The starting design is a 91-residue, three-helix minibinder set against BgtE-5843, a protein from Blumeria graminis.

Target sequence: MRPFQLLSAIAIFLSLETVEAAAYWNCNGTPIPDERARSAARLAFSFVPNTVHGYPSVYRVEYPGVEFGTLRTFPIKNSDESWQGGNVDYYVLANIGLSVMEVFVVEANNKRCTKVAG

Starting binder: NNDDNLTSPEYFKKRKELYKLQEKISKLFEKEIKRLKKSGEDPEIYKELYKLYKLARKKFKKNMKPGSDFTEKKYKKIKKVLEEIIDLLEN

The predicted pose of the binder on its target:
């Protein structure tokens, strides 16, 4: 009856949730180390917006009852060097506390990279 | 090729939508428990279901961290079940 149907639906909701800590980000087949993404995220909050070849870019995201603060983007190179201009192949989107941090791949239609655990 | 991956705007839009559905579910649970109490009915089954739902919502918030496996496929499955919960609480 209704209570059993509710129990079943809530149990399915609970079962669909997963979390894995990242070792790297799979960006359309290219592995981006997690520390490189974190370094870019810190750079996103180390510069005045739009002063490094159009970056960091500022995003505002609002959710009812949830505040993430201001989000910023900064490009990531597929190398150990920080991005200093040129093509943007990957970028991070993060808040200042890094409780929100995602990596995106431009050539895959700006799709979110998949976090892979170590 | 990962066609199931989301763009930046898609990811944040879909997260926001799922949080809104979850907030609605909380309000519907509170409304139903209040209705049962006022009508003299026993609310205890719905109170226990609400406790379980609150646990699931807490885990959802915990699991929506950087690098989660939140994909288009996962979004669709979660949305379907949240909408089912809403339907059951409204009808």
């Amino acid at each position: 009856m209704r209570p059993f149907q509710l129990l079943s639906a809530i149990a399915i909701f609970l079962s669909l949730e997963t979390v894995e800590a990242a070792a790297y980000w799979n960006c359309n087949g290219t592995p981006i180390p997690d520390e490189r993404a974190r370094s870019a995220a810190r750079l996103a909050f180390s510069f005045v917006p739009n002063t490094v070849h159009g970056y960091p870019s500022v995003y505002r995201v609002e959710y009812p009852g949830v505040e993430f603060g201001t989000l910023r983007t900064f490009p990531i190179k597929n190398s150990d060097e920080s991005w200093q201009g040129g093509n943007v192949d990957y970028y991070v989107l993060a808040n200042i506390g890094l409780s929100v941090m995602e990596v995106f791949v431009v050539e895959a239609n700006n799709k979110r990279c998949t976090k892979v655990a170590g | 090729n990962n066609d199931d991956n989301l763009t930046s705007p898609e990811y944040f839009k879909k997260r926001k939508e799922l949080y809104k559905l979850q907030e609605k579910i909380s309000k519907l649970f509170e409304k139903e428990i209040k209705r049962l109490k006022k009508s003299g009915e026993d609310p205890e089954i719905y109170k226990e279901l609400y406790k379980l739902y609150k646990l699931a919502r807490k885990k959802f918030k915990k699991n929506m961290k950087p690098g989660s496996d939140f994909t288009e496929k996962k979004y669709k499955k979660i949305k379907k079940v949240l909408e089912e919960i809403i339907d059951l609480l409204e009808n």

Every structure and binding effect described here is computed rather than measured.

The binder covers two surfaces. Its second and third helices cradle the target's hydrophobic N-terminal helix, notably Leu6, Ile10 and Phe13. Its first helix and loops meet the target's strands around Glu102, Phe104 and Arg112. Each round mutates the template, meaning the best binder so far.

In round 1, S8M/E23K/E84Y is predicted to enhance affinity. The pose shifts: binder Ser8 lay against target Phe104, whereas Met8 only grazes target Val61. Binder Tyr84 rests on target Ala9, which the glutamate scarcely reached, and position 23 has no lasting contact either way. An aromatic face plausibly suits that nonpolar patch better than a charge, but no mutation is isolated. All three enter the template.

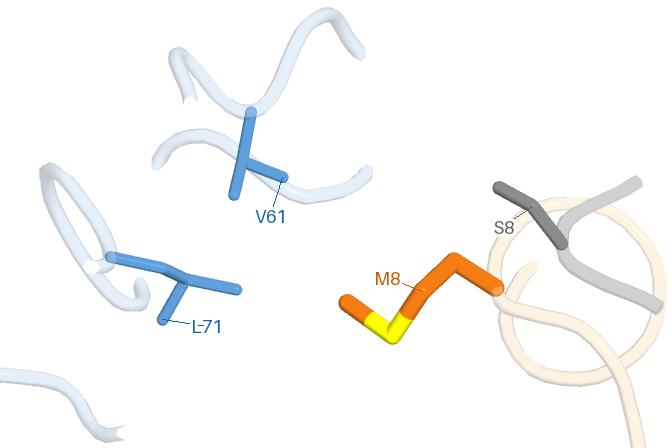
S8M near target Val61 and Leu71, with the old binder overlaid on the new pose, the old side chain gray, the new orange and target residues blue. Here and below, any dashes link polar atoms that lie close in one sampled model; the description keeps to bonds found in a majority of the models.

In round 2, F12L/L49Y/K62E/K65S is expected to make the binder superior to the template. As the pose shifts again, Leu12 trades phenylalanine's contacts with target Pro64, Gly65 and Phe68 for target Val61 and a backbone hydrogen bond to Tyr63. Binder Tyr49 keeps most of leucine's packing and hydrogen-bonds to the backbone of target Pro3. Binder Ser65 adds a backbone pairing with target Ser99, which binder Glu62 brushes. The added hydrogen bonds may help, and all four mutations carry forward.

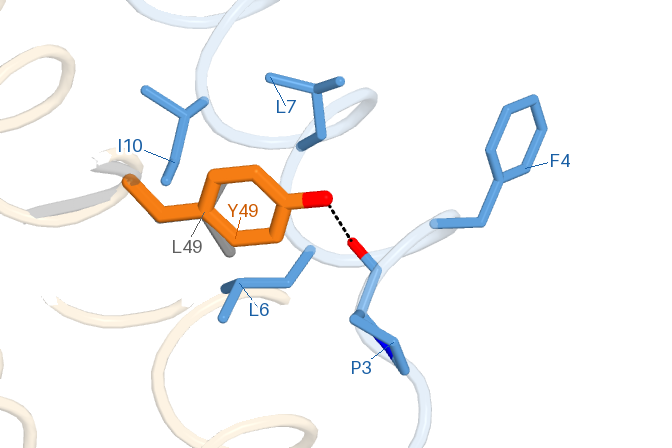
L49Y beside target Pro3, Phe4, Leu6, Leu7 and Ile10, with the old binder overlaid on the new pose.

In round 3, the modeled complex suggests that K77G loosens binding. Lys77, in the binder's third helix, leans on target Leu16, which glycine hardly reaches. Lost packing and glycine's poor helix propensity could both contribute. The template stands.

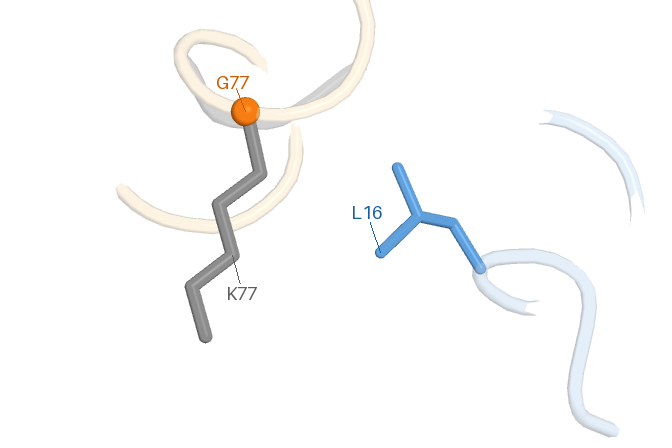
K77G beside target Leu16.

In round 4, the K20I/Q22S/L52F/Y53F variant is computed to bind less favorably than the template. Binder Phe52 spreads from target Ile10 onto Leu7, Ala11 and Leu14, and binder Phe53 keeps tyrosine's partners. However, first-helix positions 20 and 22 release target Pro64 and Phe13, losses that may outweigh the added packing. Nothing is kept.

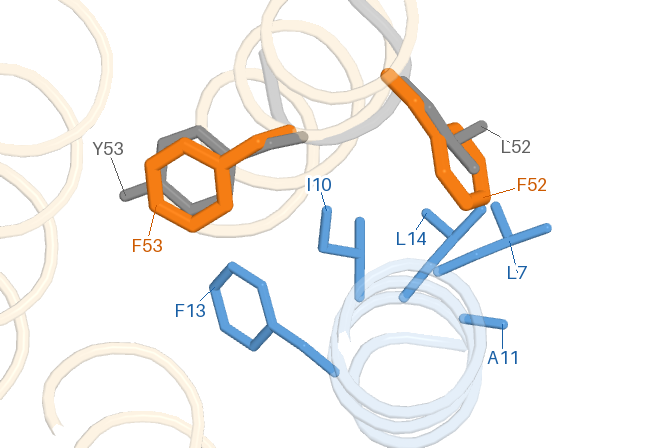
L52F/Y53F among target Leu7, Ile10, Ala11, Phe13 and Leu14.

Round 5, L6K/K16M/L52I: a far worse predicted binder. In the template, binder Leu6 pairs backbones with target Arg112, while binder Lys16 and Leu52 touch target Tyr63 and Ile10, respectively. The variant cannot be placed reliably, so contacts cannot identify the cause. It is dropped.

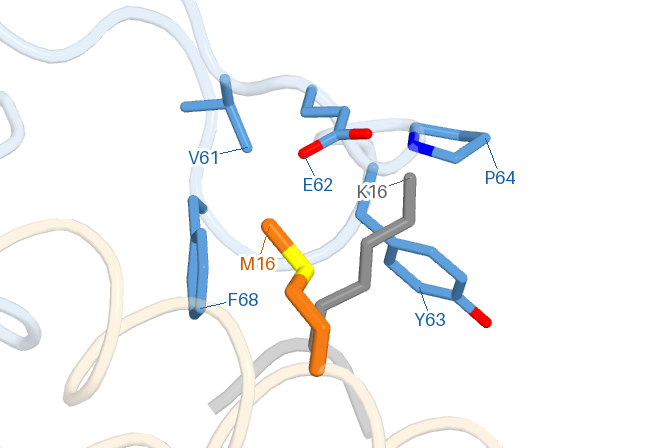
K16M near target Val61, Glu62, Tyr63, Pro64 and Phe68.

In round 6, the F70M substitution sharply reduces predicted affinity. This binder loop position keeps its backbone hydrogen bond to target Arg112, yet the first helix loses contacts with target Val61 and Tyr63. The local contact explains nothing, though the rigid ring may brace the binder in a way flexible methionine cannot. Phe70 stays.

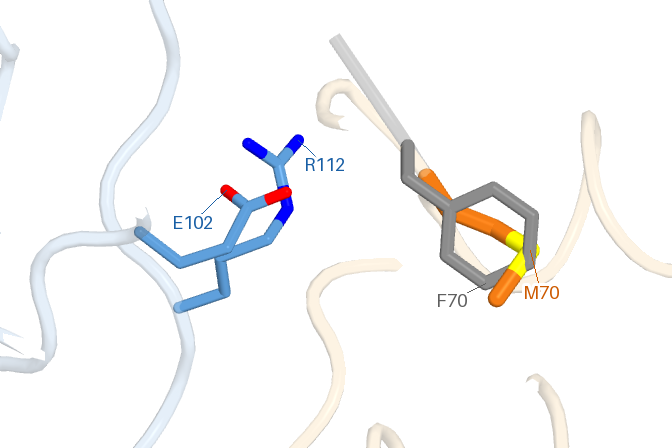
F70M beside target Glu102 and Arg112.

In round 7, F29Q/R35H/A56I is expected to leave the binder on par with the template. Gln29 gives up phenylalanine's packing against target Leu6 and Ile10, while binder position 56 moves from target Phe13 and Leu14 to Ile10. Binder position 35 remains outside the interface. Redistributed hydrophobic packing may offset the losses, and the template is retained.

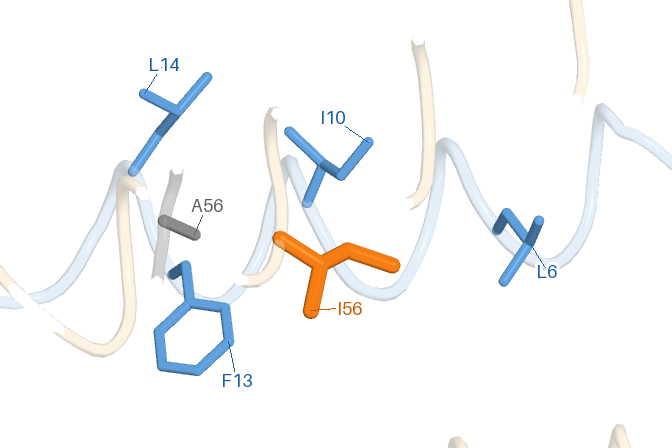
A56I near target Leu6, Ile10, Phe13 and Leu14.

In round 8, modeling suggests that N5L/F29H/D69P/Y84N greatly loosens binding. No trustworthy pose emerges. In the template, loop residue Asp69 forms a salt bridge with target Arg112, and the other three residues also touch the target. Proline removes that charge and constrains the backbone, but its share of the damage is unknown. The set is discarded.

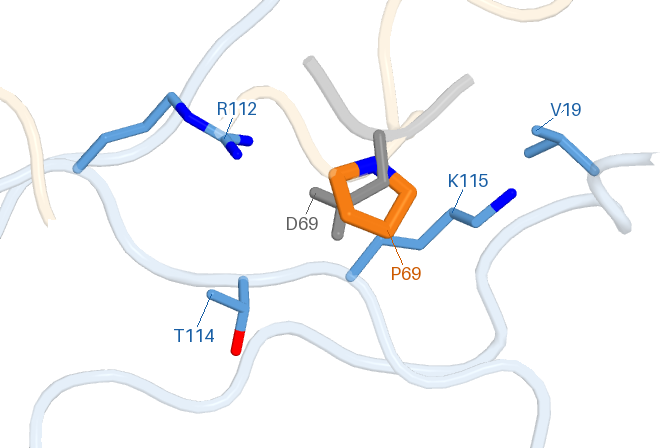
D69P near target Val19, Arg112, Thr114 and Lys115.

In round 9, the N63L variant binds more favorably than the template in the computed complex. Asn63, in the binder's second helix, hydrogen-bonded to target Glu17. Leucine instead settles against target Phe13 and Leu16, and elsewhere binder Asn5 gains a hydrogen bond to target Arg112. Covering nonpolar surface seems worth more here than polar bonds that compete with water. This single mutation joins the template.

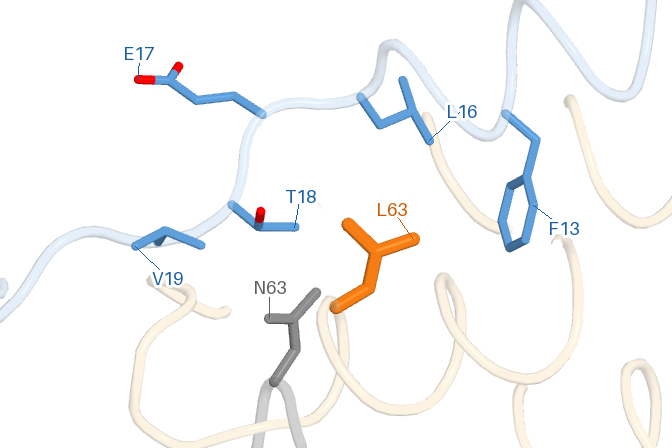
N63L among target Phe13, Leu16, Glu17, Thr18 and Val19.

Round 10, M8F/Y11W/Y46F: a much worse binder, by prediction. Template residues Met8 and Tyr11 share target Leu93 and Phe104, and the tyrosine hydrogen-bonds to target Glu102. Binder Tyr46 has no persistent partner. Bulkier rings might crowd the strand surface, but without a dependable pose this is conjecture. The template is unchanged.

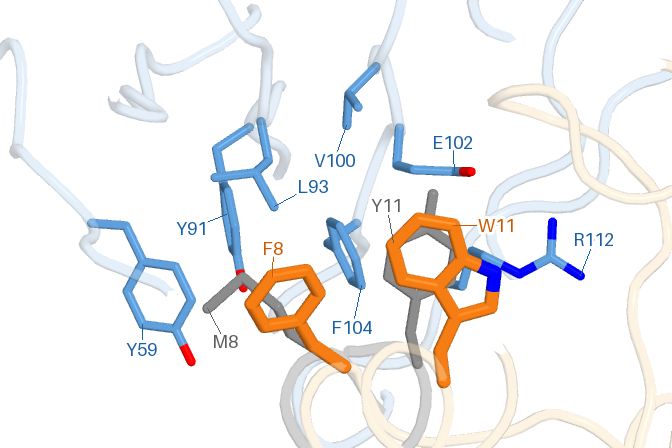
M8F/Y11W near target Tyr59, Leu93, Glu102, Phe104 and Arg112.

In round 11, the I45L substitution is neutral for predicted affinity. Leucine, on the binder's second helix, reaches target Pro3, which isoleucine did not steadily touch. This peripheral contact apparently adds little, and Ile45 remains.

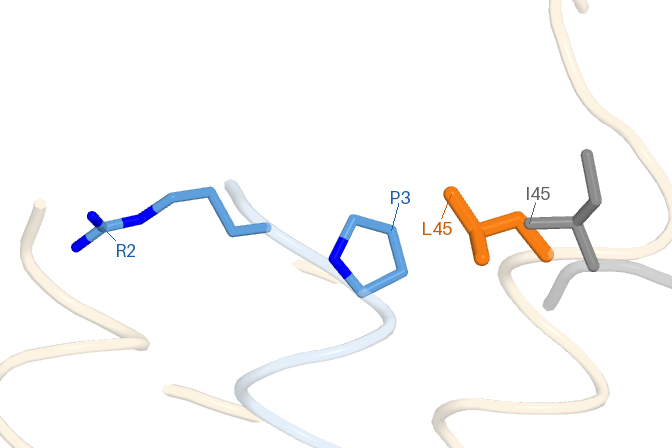
I45L beside target Arg2 and Pro3.

In round 12, N5L/I45E/K59F/Y84I is expected to make the binder far inferior to the template. Binder Leu5 touches target Lys111 but lacks asparagine's hydrogen bonds to target Arg112 and Thr114. Binder Phe59 still lies on the target helix, without lysine's bonds to the backbone of target Leu14 and Leu16. Binder Glu45 and Ile84 make only glancing contacts. The missing polar anchors are a plausible cause, and none of these mutations is adopted.

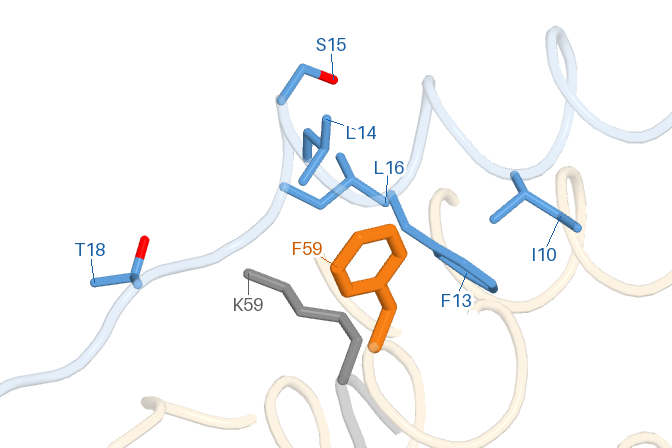
K59F near target Ile10, Phe13, Leu14 and Leu16.

In round 13, the model suggests that L12A/E62S/S68Y/L88Y weakens binding severely. Binder Ala12 meets target Tyr59, abandoning leucine's links to target Val61 and Tyr63. Binder Tyr68 adds target Thr18, binder Tyr88 exchanges target Leu6 for Met1 and Ala9, and binder position 62 changes little. The new tyrosine contacts may fail to compensate for a disturbed first helix. The template stands.

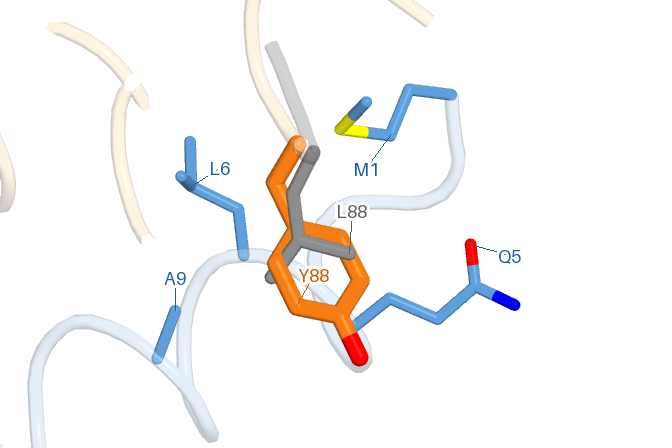
L88Y beside target Met1, Gln5, Leu6 and Ala9.

In round 14, the M8Q/L55Y/F60V/P66S variant is computed to bind much less favorably. Binder Gln8 gains hydrogen bonds to target Tyr59, Tyr91 and Asn110 but leaves Leu93. Binder position 60 trades target Phe13 for Glu17, binder Ser66 loses proline's hold on target Ser99 and Lys115, and binder position 55 stays on target Leu14. New hydrogen bonds apparently cannot make up for these losses, so the variant is set aside.

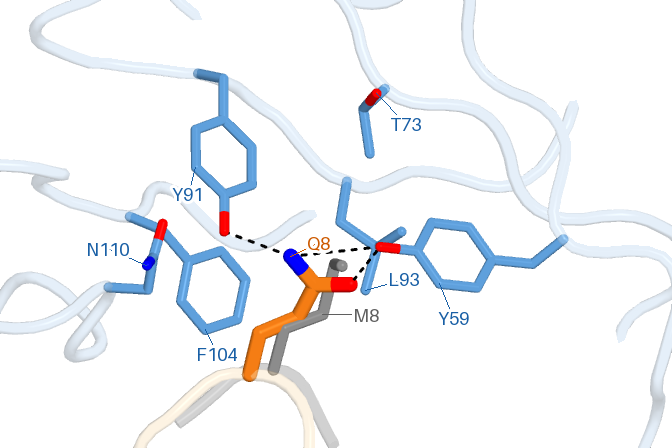
M8Q among target Tyr59, Tyr91, Leu93, Phe104 and Asn110.

Round 15, L6N/T7W/R15F/K59V: a far poorer binder in the model. The pose shifts, and binder Trp7 spreads across the target's strands, which threonine only skimmed. Binder residues 5 and 6 lose their hydrogen bonds to target Arg112, perhaps displaced by the large ring. Binder position 15 moves from target Tyr63 to Phe68, and binder Val59 lacks lysine's bonds to the target backbone. Nothing carries forward.

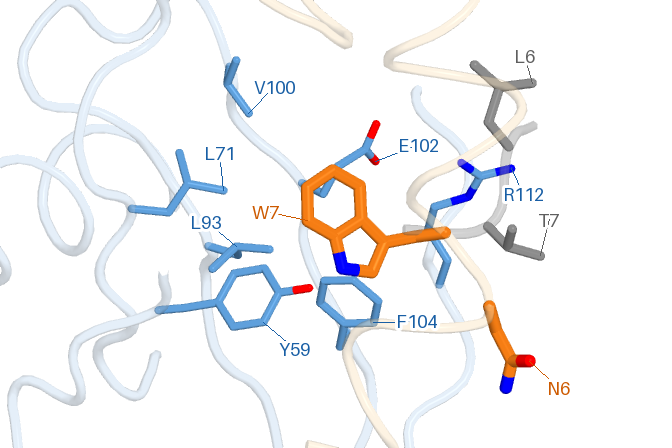
L6N/T7W near target Leu71, Leu93, Glu102, Phe104 and Arg112.

In round 16, P9K/I45L/A56V leaves predicted affinity about the same. Binder positions 9 and 45 make no sustained contact before or after. Binder Val56 keeps alanine's contact with target Phe13 and adds Ile10, while binder Phe29 leaves target Leu6. This looks like an even exchange of nonpolar contacts, and the template is kept.

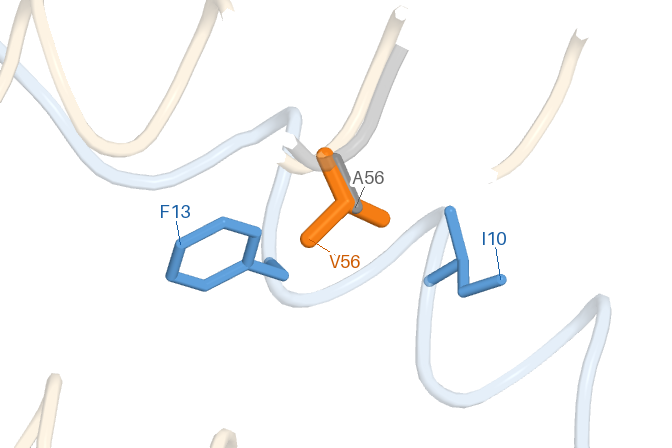
A56V beside target Ile10 and Phe13.

The best design overall comes from round 9 and carries S8M/F12L/E23K/L49Y/K62E/N63L/K65S/E84Y. It is predicted to bind far better than the start, with a confidently modeled interface.

Final binder: NNDDNLTMPEYLKKRKELYKLQKKISKLFEKEIKRLKKSGEDPEIYKEYYKLYKLARKKFKELMSPGSDFTEKKYKKIKKVLEYIIDLLEN

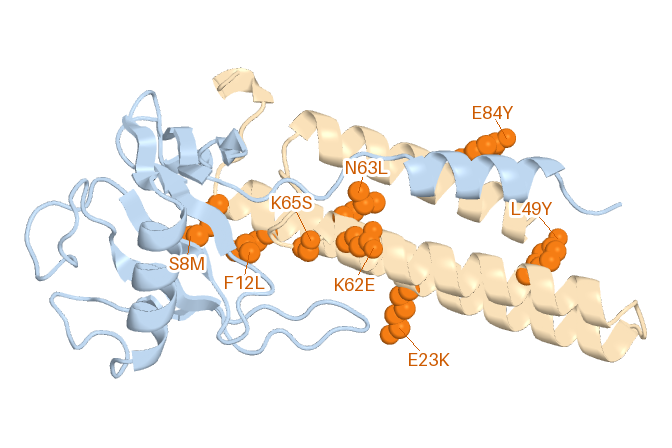
The final complex, with the target pale blue, the binder pale orange and side chains that differ from the start as orange spheres.

The predictions favor a hydrophobic cradle around the target's N-terminal helix, especially Phe13, built from binder Phe60, Leu63, Val81, Leu82 and Ile85. Of these, Leu63 has an individually demonstrated benefit in the model. At the cradle's edge, they favor binder Lys59 bonding to the target backbone, and lysine over glycine at binder position 77. Binder positions 45 and 56 tolerate modest aliphatic changes.

Against the target's strands, the favored binder has hydrogen-bonding Asn5 and Tyr11, nonaromatic hydrophobic Met8 and Leu12, and a grip on target Arg112 through binder Leu6's backbone, acidic Asp69 and the backbone of aromatic Phe70. Apart from Phe70, these preferences are inferred from grouped mutations. The predictions argue against replacing that ring with methionine, crowding the strand surface with larger aromatics, or trading the polar anchors at binder positions 5 and 59 for hydrophobic side chains.